# Minibinder designs against an Enterococcus faecium DNA methyltransferase

The target is the site-specific DNA-methyltransferase (adenine-specific) of Enterococcus faecium.

Target sequence: MGAELNQKLFSAADNLRSKMDASEYKNYLLGLIFYKYLSDRLLEQVVLLADESLEEYDTVSKQTMLYRELLSDEESKEDLIATIVDILGYAISPEYLFNVLADQAKQATFQLNDLNKAFLASHIYGKILSVKFE

Starting binder sequence: SMSFEEMKEFFKGKKGGELRVENVEESDDELKFTLVFEDPDGNEESVDVDVSDPASIFEAAERLYELLDEILENR

Backbone model:
Amino acid sequence: MGAELNQKLFSAADNLRSKMDASEYKNYLLGLIFYKYLSDRLLEQVVLLADESLEEYDTVSKQTMLYRELLSDEESKEDLIATIVDILGYAISPEYLFNVLADQAKQATFQLNDLNKAFLASHIYGKILSVKFE
Amino acid sequence: SMSFEEMKEFFKGKKGGELRVENVEESDDELKFTLVFEDPDGNEESVDVDVSDPASIFEAAERLYELLDEILENR
């Protein structure tokens, strides 16, 4: 009973995903491109807010490590996030950064639902949808 | 650096770039296609997407982003 029901649920979900056409996936890819832009811009801002050099922190990996380090300070992390939101209008938690998600996809630990979670957590969903509405 | 509004305007075709879908291969359990990006000078770049492989989706997004960034930086 449980295994048979789970099989039916997985089959229904697979049918829904397999029924998206290439044009619908093109829209998700456009969203990913905008998400990469926003993610990389946030990391750039983190480096600048830390009074560090973008020449020294010249990869998203280094910038991500700095971001995680700054957020590990419980006394200042809330102020850091608030400052990022004041400057950019959004924030992205380290676990949802584009480079982190891309790395998870290469390691087969990523699910497409994780992208929807990242969009909702970052408060940028409206920006991505506005590109779609043409 | 490029603003969000510039990216939106570019992909809507108002800045002369265009993104289209080609070579669709679809069956019950498979969706593969090619995204073709055409810059304002008519040069084309393409990336292959396999929906069953999440890495190919992120790779396509990364390559298209790099192409856009190069075009805007070379102005």

Nothing here is measured in a lab: all structures and outcomes are computed predictions.

## 1. Phe11Met + Lys14Phe + Phe58Tyr

With Phe11Met + Lys14Phe + Phe58Tyr, predicted binding is weaker than for the starting binder, which serves as the reference. In that reference, Phe11 in helix 1 rests on target Leu30 and Ile33, while Lys14 has no stable partner. Binder Phe58 in helix 2 sits among target Phe98, Leu101, Ala102, Ala105 and Phe110. A tyrosine hydroxyl may suit this nonpolar pocket poorly, but the design has no reliable pose to check that against.

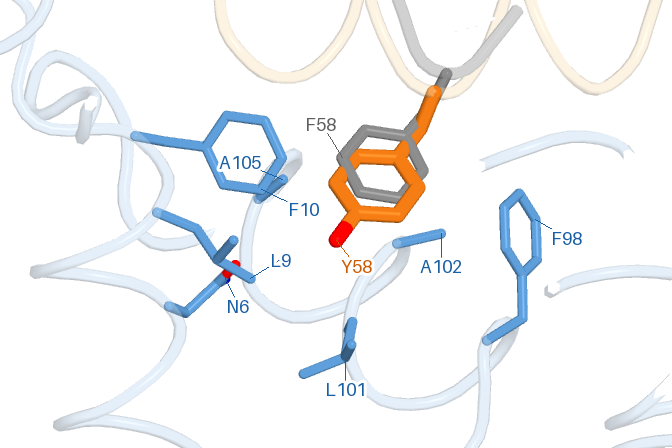
Binder Phe58Tyr, with the old side chain gray, the new one orange and target residues, including Phe98, Leu101 and Ala105, blue. Dashes in these pictures mark polar contacts in a single prediction; the text counts only contacts that most of the models share.

## 2. Met7Gln + Val49Gln + Ala61Phe

Met7Gln + Val49Gln + Ala61Phe is predicted to destabilize the complex. In the reference, Met7 lies against target Ile33, Phe34 and Tyr37, Val49 grazes target Leu29, and Ala61 fits against target Leu32 and Phe98. The new binding mode is uncertain; polar glutamines beside hydrophobic surface and a ring crowded into a methyl group's space could both contribute.

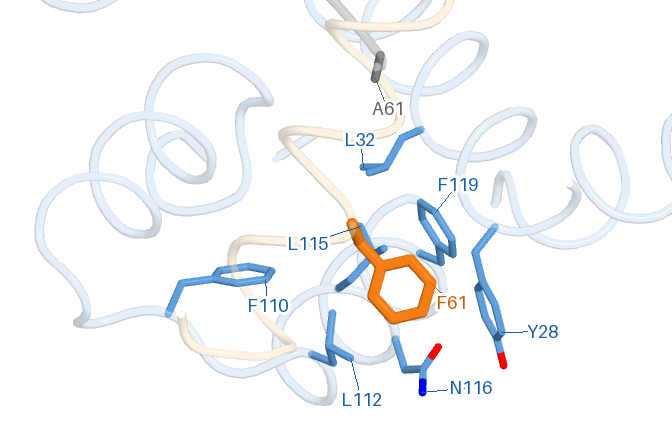
Binder Ala61Phe, overlaid on the reference pose, near target Tyr28, Leu32 and Phe110.

## 3. Ser1Gln + Ser3Leu + Val24Tyr

The modelled interaction gets weaker with Ser1Gln + Ser3Leu + Val24Tyr. The original binder residues sit in loops and only brush target Arg41, Tyr37 and Ala22, respectively. Such marginal contacts do not explain the loss, and the design cannot be placed on the target with confidence.

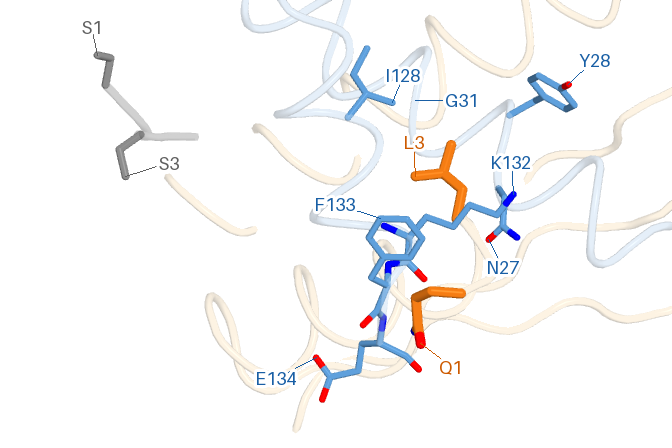
Binder Ser1Gln + Ser3Leu, overlaid on the reference pose, with target Ile128, Lys132, Phe133 and Glu134.

## 4. Lys8Leu + Phe58Pro + Tyr65Arg

The design with Lys8Leu + Phe58Pro + Tyr65Arg is expected to be a much weaker binder than the reference. Before the change, binder Lys8 touches target Val131, and binder Tyr65 lies along target Ile33, Lys36 and Tyr37. No dependable pose emerges afterwards. Proline removes the pocket-filling ring at position 58 and may distort helix 2, while arginine could bring positive charge close to target Lys36.

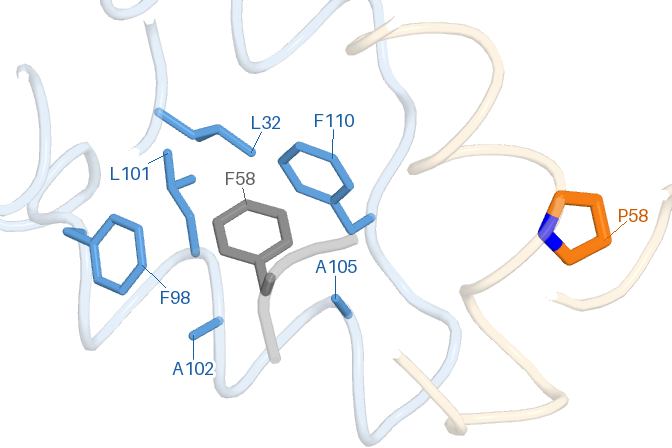
Binder Phe58Pro, overlaid on the reference pose, among target Leu32, Phe98, Leu101 and Phe110.

## 5. Lys14Leu + Pro54Gln + Ala61Gly

Lys14Leu + Pro54Gln + Ala61Gly makes predicted binding weaker. The reference uses Pro54 to meet target Phe110 and Ala61 to meet target Leu32 and Phe98; its loop residue Lys14 makes no lasting contact. The new contacts are unresolved, but the helix 2 replacements plausibly give up compact nonpolar packing, and glycine may also loosen the helix.

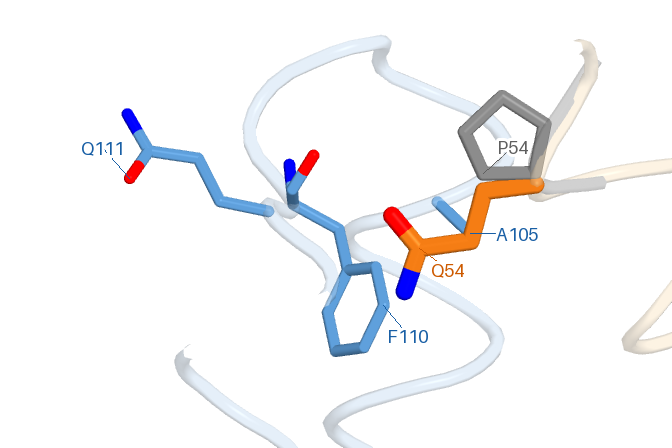
Binder Pro54Gln, overlaid on the reference pose, beside target Ala105, Phe110 and Gln111.

## 6. Met7Ser + Val51Phe

Met7Ser + Val51Phe weakens the modelled interaction. Serine is probably too short and polar to cover target Ile33, Phe34 and Tyr37 as methionine does. Binder Val51, in a loop, already reaches target Tyr25, so a ring there may be too bulky. Without a trustworthy pose, neither explanation can be singled out.

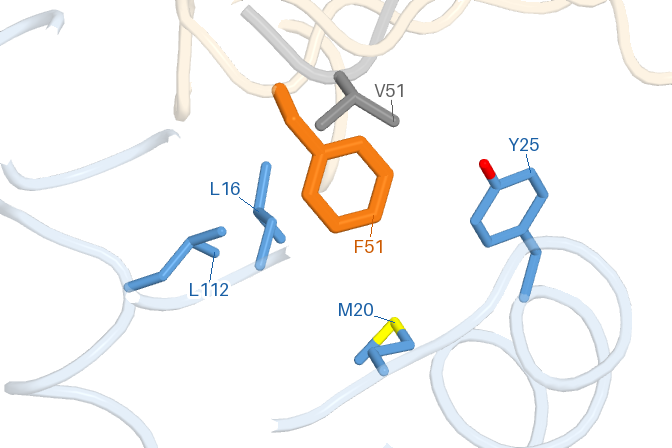
Binder Val51Phe with target Leu16, Met20, Tyr25 and Leu112.

## 7. Phe4His + Met7Leu + Leu19Phe

Predicted binding is weaker for Phe4His + Met7Leu + Leu19Phe, so the starting binder remains the reference. Its Phe4 and Met7 share target Phe34, and its Leu19, in strand 1, both packs against target Lys26 and forms a backbone hydrogen bond with it. The more polar histidine or the larger strand residue could disturb these contacts, although the new arrangement is too uncertain to tell.

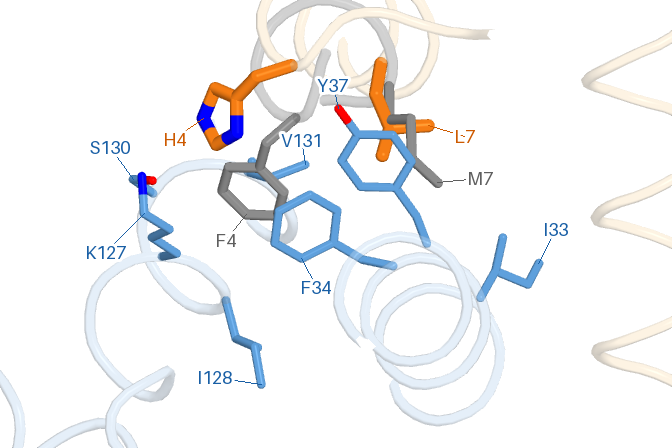
Binder Phe4His + Met7Leu near target Ile33, Phe34, Tyr37 and Val131.

## 8. Lys8Glu + Asp28Glu + Val51Thr

Lys8Glu + Asp28Glu + Val51Thr is predicted to stabilize the complex, and all three replacements pass into the new reference. Binder Glu28 makes a backbone hydrogen bond with target Lys19, where Asp28 has no regular partner. Binder Thr51, similar in shape to valine, keeps the contact with target Tyr25, while position 8 lets go of target Val131.

Elsewhere, binder Phe4 gains a backbone hydrogen bond with target Tyr37, and binder Met7 loses packing against target Ile33. The added hydrogen bonds may account for the gain, but no replacement is tested alone.

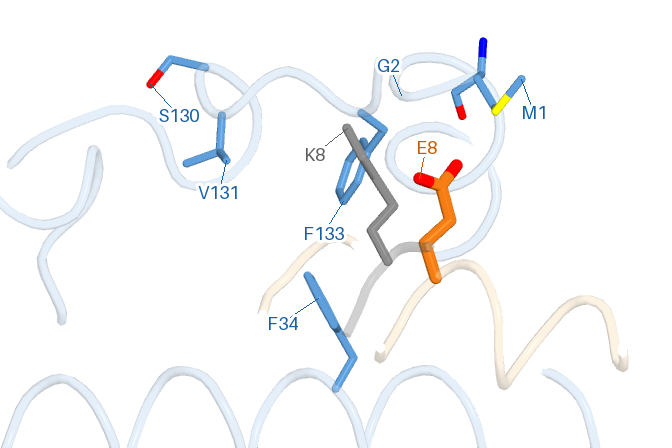
Binder Lys8Glu with target Phe34, Ser130, Val131 and Phe133.

## 9. Glu8Gly + Phe58Gln + Tyr65Trp

Relative to the new reference, the modelled interaction gets much weaker with Glu8Gly + Phe58Gln + Tyr65Trp. No credible pose remains. Glutamine is a likely mismatch for the target's hydrophobic pocket around Leu32, Phe98 and Phe110, and tryptophan may not fit where tyrosine meets target Ile33, Lys36 and Tyr37. Binder Glu8 has no consistent contact to lose, but glycine could make helix 1 less stable.

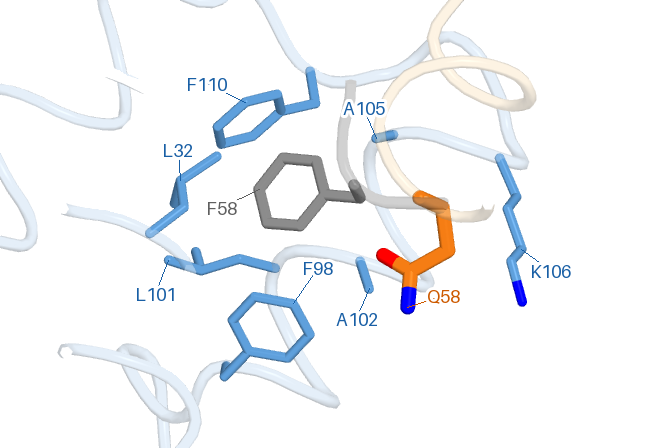
Binder Phe58Gln, overlaid on the reference pose, among target Leu32, Phe98, Ala105 and Phe110.

## 10. Phe4His + Val21Phe + Phe58Trp

Phe4His + Val21Phe + Phe58Trp is predicted to destabilize the complex severely. It alters three parts of the reference interface: Phe4 against target Phe34, Tyr37 and Val131; Val21 against target Ala22 and Lys26; and Phe58 in its pocket. The design's placement is unreliable, but the last two replacements stay hydrophobic, so any cost there probably comes from size or shape.

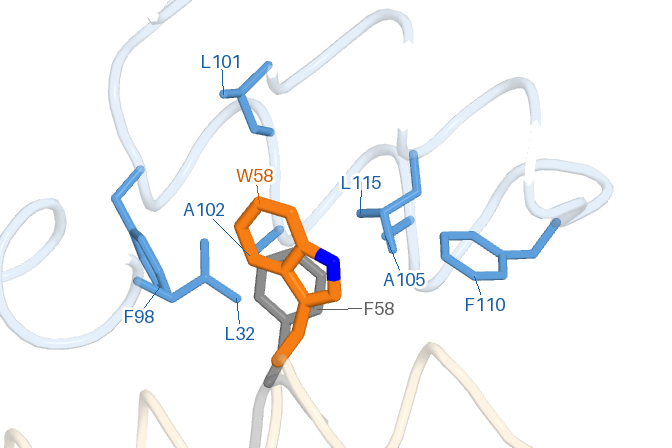
Binder Phe58Trp with target Leu32, Phe98, Leu101 and Phe110.

## 11. Met2Tyr + Arg63Lys

With Met2Tyr + Arg63Lys, the design is expected to be a stronger binder and becomes the reference. Binder Met2 only skims target Tyr37 in the preceding reference, whereas Tyr2 packs against it and makes a backbone hydrogen bond. Binder position 63 has no settled target contact either way, making the tyrosine the likelier, though unproven, contributor.

Binder Glu8 also gains a salt bridge with target Lys8. Binder Phe4 picks up target Leu5 but loses its hydrogen bond with target Tyr37, and binder Leu19 loses contact with target Leu30.

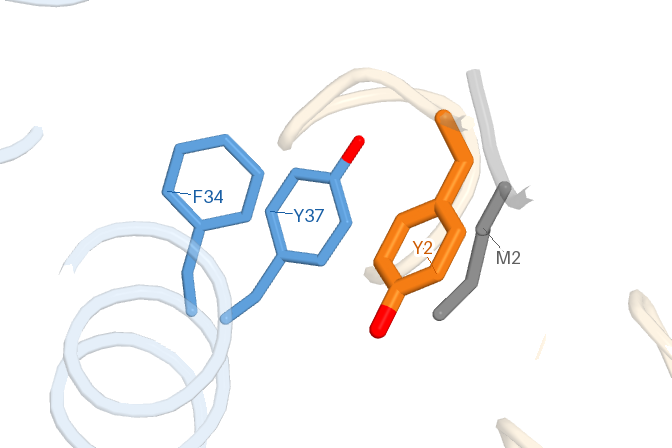
Binder Met2Tyr beside target Phe34 and Tyr37, with the old binder overlaid on the new pose.

## 12. Met7Leu + Lys12Phe + Leu67Phe

Met7Leu + Lys12Phe + Leu67Phe gives weaker predicted binding than this reference. Binder Met7 covers target Leu30, Ile33 and Phe34, of which Leu7 keeps only Ile33. Binder Phe12 reaches target Leu30, unlike the unengaged lysine, and binder Phe4 gains target Tyr37; position 67 stays off the interface. These gains may be outweighed by the reduced packing at position 7 and by binder Glu8 approaching the like-charged target Glu4.

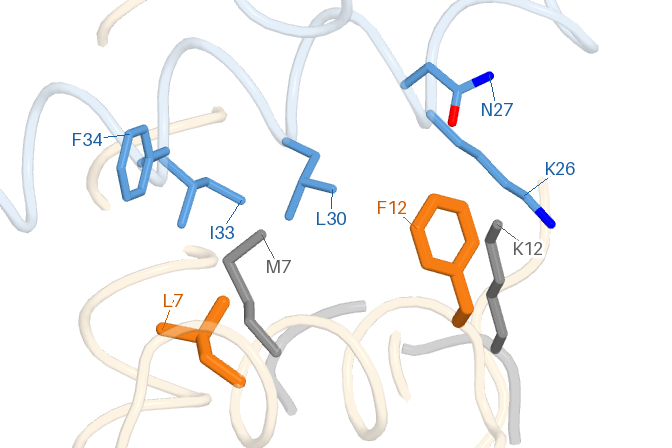
Binder Met7Leu + Lys12Phe with target Leu30, Ile33 and Phe34.

## 13. Met7Leu + Lys14Arg + Leu35Val

The modelled interaction gets weaker with Met7Leu + Lys14Arg + Leu35Val. Binder Leu7 keeps target Phe34 but trades Leu30 and Ile33 for Tyr37. In strand 3, the shorter Val35 meets target Leu29 instead of Lys26, while binder Arg14 finds no partner. Binder Phe4 gains target Tyr37, but the salt bridge with target Lys8 disappears. The rearranged packing apparently does not repay what is lost.

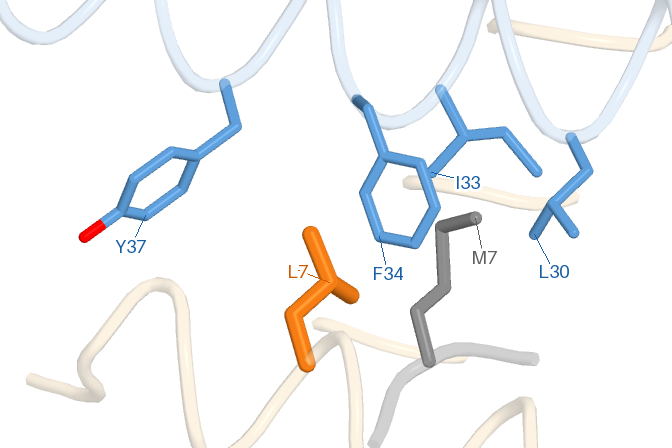
Binder Met7Leu near target Leu30, Ile33, Phe34 and Tyr37.

## 14. Phe4Ile + Val24Ser + Leu68Phe

Phe4Ile + Val24Ser + Leu68Phe is expected to yield a weaker binder. The reference's Phe4 spans target Leu5, Lys8, Leu30 and Phe34, while Ile4 reaches only Phe34, suggesting that a broad ring suits this surface better. Binder position 24 still grazes target Ala22, which binder Leu31 now contacts too. Binder Phe68 loses leucine's faint contact with target Ile33.

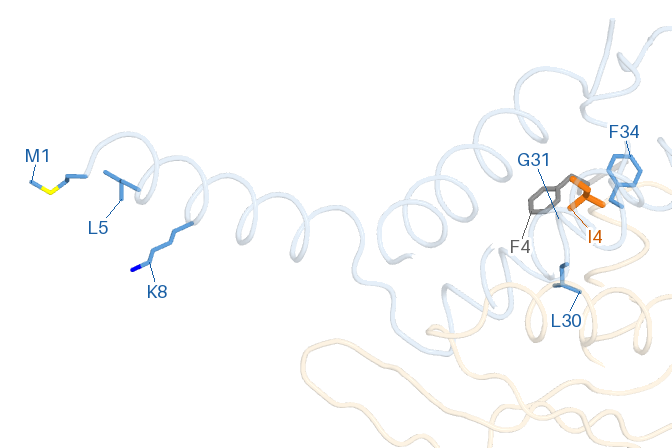
Binder Phe4Ile with target Leu5, Lys8, Leu30 and Phe34.

## 15. Lys12Phe + Glu59Asp

Predicted binding is far weaker with Lys12Phe + Glu59Asp. Neither original residue holds a steady contact with the target, and the design has no well-defined pose, so contacts do not explain the drop. Aspartate favors helices less than glutamate does, which might matter next to binder Phe58.

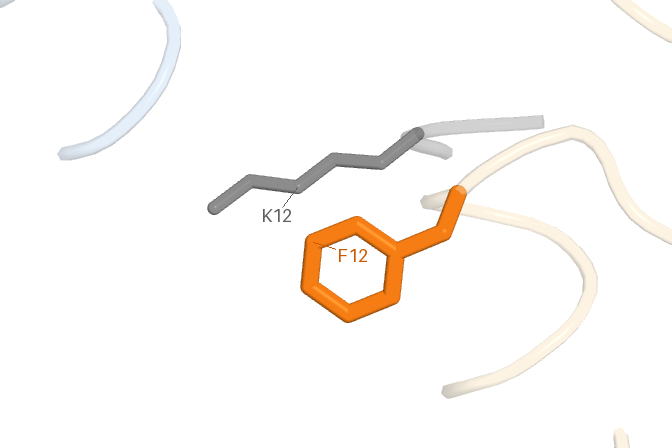
Binder Lys12Phe, with no target residue close enough to draw.

## 16. Met7Leu + Lys12Phe

Met7Leu + Lys12Phe is predicted to destabilize the complex greatly. The pair swaps the flexible methionine lying on target Leu30, Ile33 and Phe34 for a branched side chain, and an unengaged lysine for a large ring. Helix 1 may struggle to seat both in this background, but no reliable pose shows how.

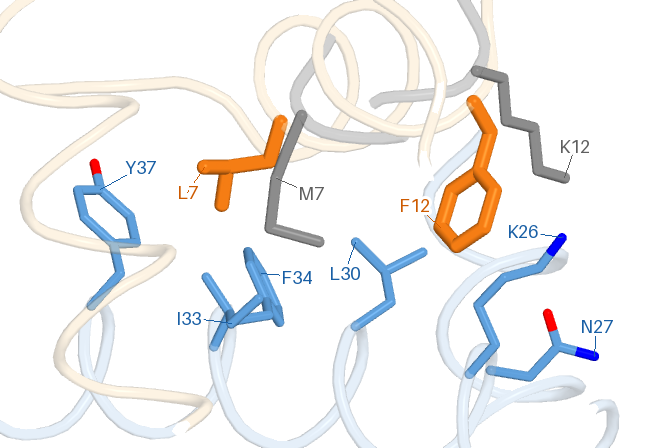
Binder Met7Leu + Lys12Phe with target Leu30, Ile33, Phe34 and Tyr37.

## 17. Lys12Phe + Glu18Asp

With Lys12Phe + Glu18Asp, the modelled interaction gets weaker, leaving design 11 as the reference. Binder Phe12 gains a contact with target Lys8, while position 18 in strand 1 stays uninvolved. Binder Phe58 loses target Leu32, and a ring resting on a lysine may be poor compensation for that hydrophobic contact.

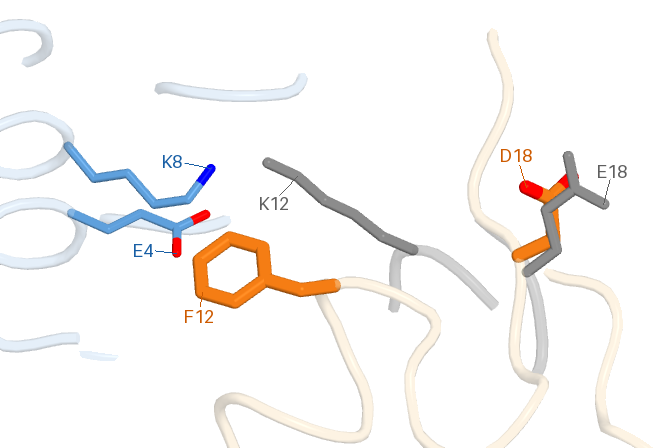
Binder Lys12Phe + Glu18Asp with target Glu4 and Lys8.

## 18. Met7Leu + Lys12Phe + Leu68Ala

Met7Leu + Lys12Phe + Leu68Ala makes predicted binding much stronger, and all three replacements are kept. Where lysine has no lasting partner, binder Phe12 now nestles among target Leu30, Phe34, Val131 and Lys132. Binder Leu7 rests on target Phe34 and Tyr37, giving up Leu30 and Ile33. Binder Phe4 gains packing against target Tyr37 and Leu38 and a backbone hydrogen bond with Tyr37, although the salt bridge with target Lys8 is lost.

Only Leu68Ala separates this design from design 16, so it is decisive in this background, even though Ala68 makes no persistent target contact and Leu68 merely brushes target Ile33. The smaller side chain may leave room for helix 1 to settle against the target. Its effect without the other two replacements is untested.

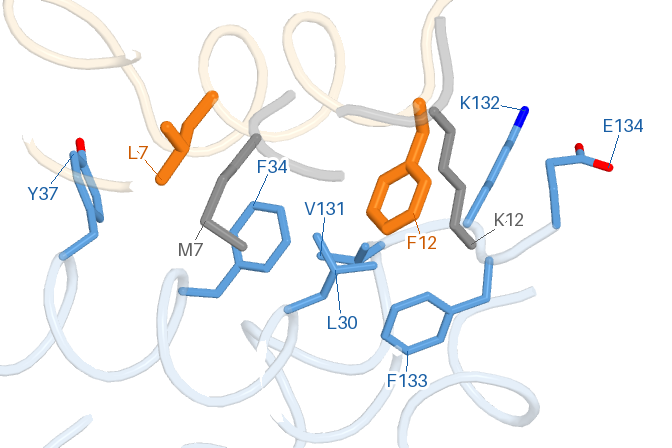
Binder Met7Leu + Lys12Phe near target Leu30, Phe34, Tyr37, Val131 and Lys132, with the old binder overlaid on the new pose.

## What the predictions favor

Design 18 is the best overall, with a confidently modelled interface and much stronger predicted binding than the starting binder. It carries Met2Tyr + Met7Leu + Lys8Glu + Lys12Phe + Asp28Glu + Val51Thr + Arg63Lys + Leu68Ala.

Final binder sequence: SYSFEELEEFFFGKKGGELRVENVEESEDELKFTLVFEDPDGNEESVDVDTSDPASIFEAAEKLYELADEILENR

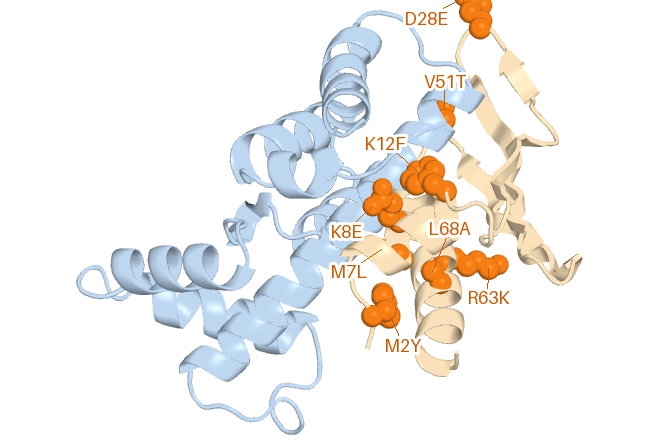
The final complex, with the target pale blue, the binder pale orange and side chains that differ from the start as orange spheres.

The predictions favor broad hydrophobic coverage of the target helix that includes Ala22 through Leu38. At one end, the binder's aromatic Tyr2, Phe4, Phe11 and Phe12, with Leu7, cover target Leu30, Ile33, Phe34 and Tyr37 and extend to Val131. Leu7 and Phe12 pay off only when accompanied by the small Ala68.

On binder helix 2, the favored pattern is phenylalanine at 58 in the pocket around target Phe98 and Phe110, compact Pro54 and Ala61 beside it, and Tyr65 along target Ile33, Lys36 and Tyr37. The binder's strands supply nonpolar Leu19, Val21, Leu31, Phe33 and Leu35 around target Ala22, Tyr25 and Lys26. Its loops accommodate polar residues, with Thr51 on target Tyr25 and Glu28 at target Lys19.

The predictions disfavor designs that replace Phe4 or Phe58, put a polar side chain at binder position 7, change the size of Ala61, or add rings at binder positions 19, 21 or 51. These warnings all come from combined replacements, so they are tendencies, and a large new interface side chain is best judged together with the binder residues that may have to make room for it.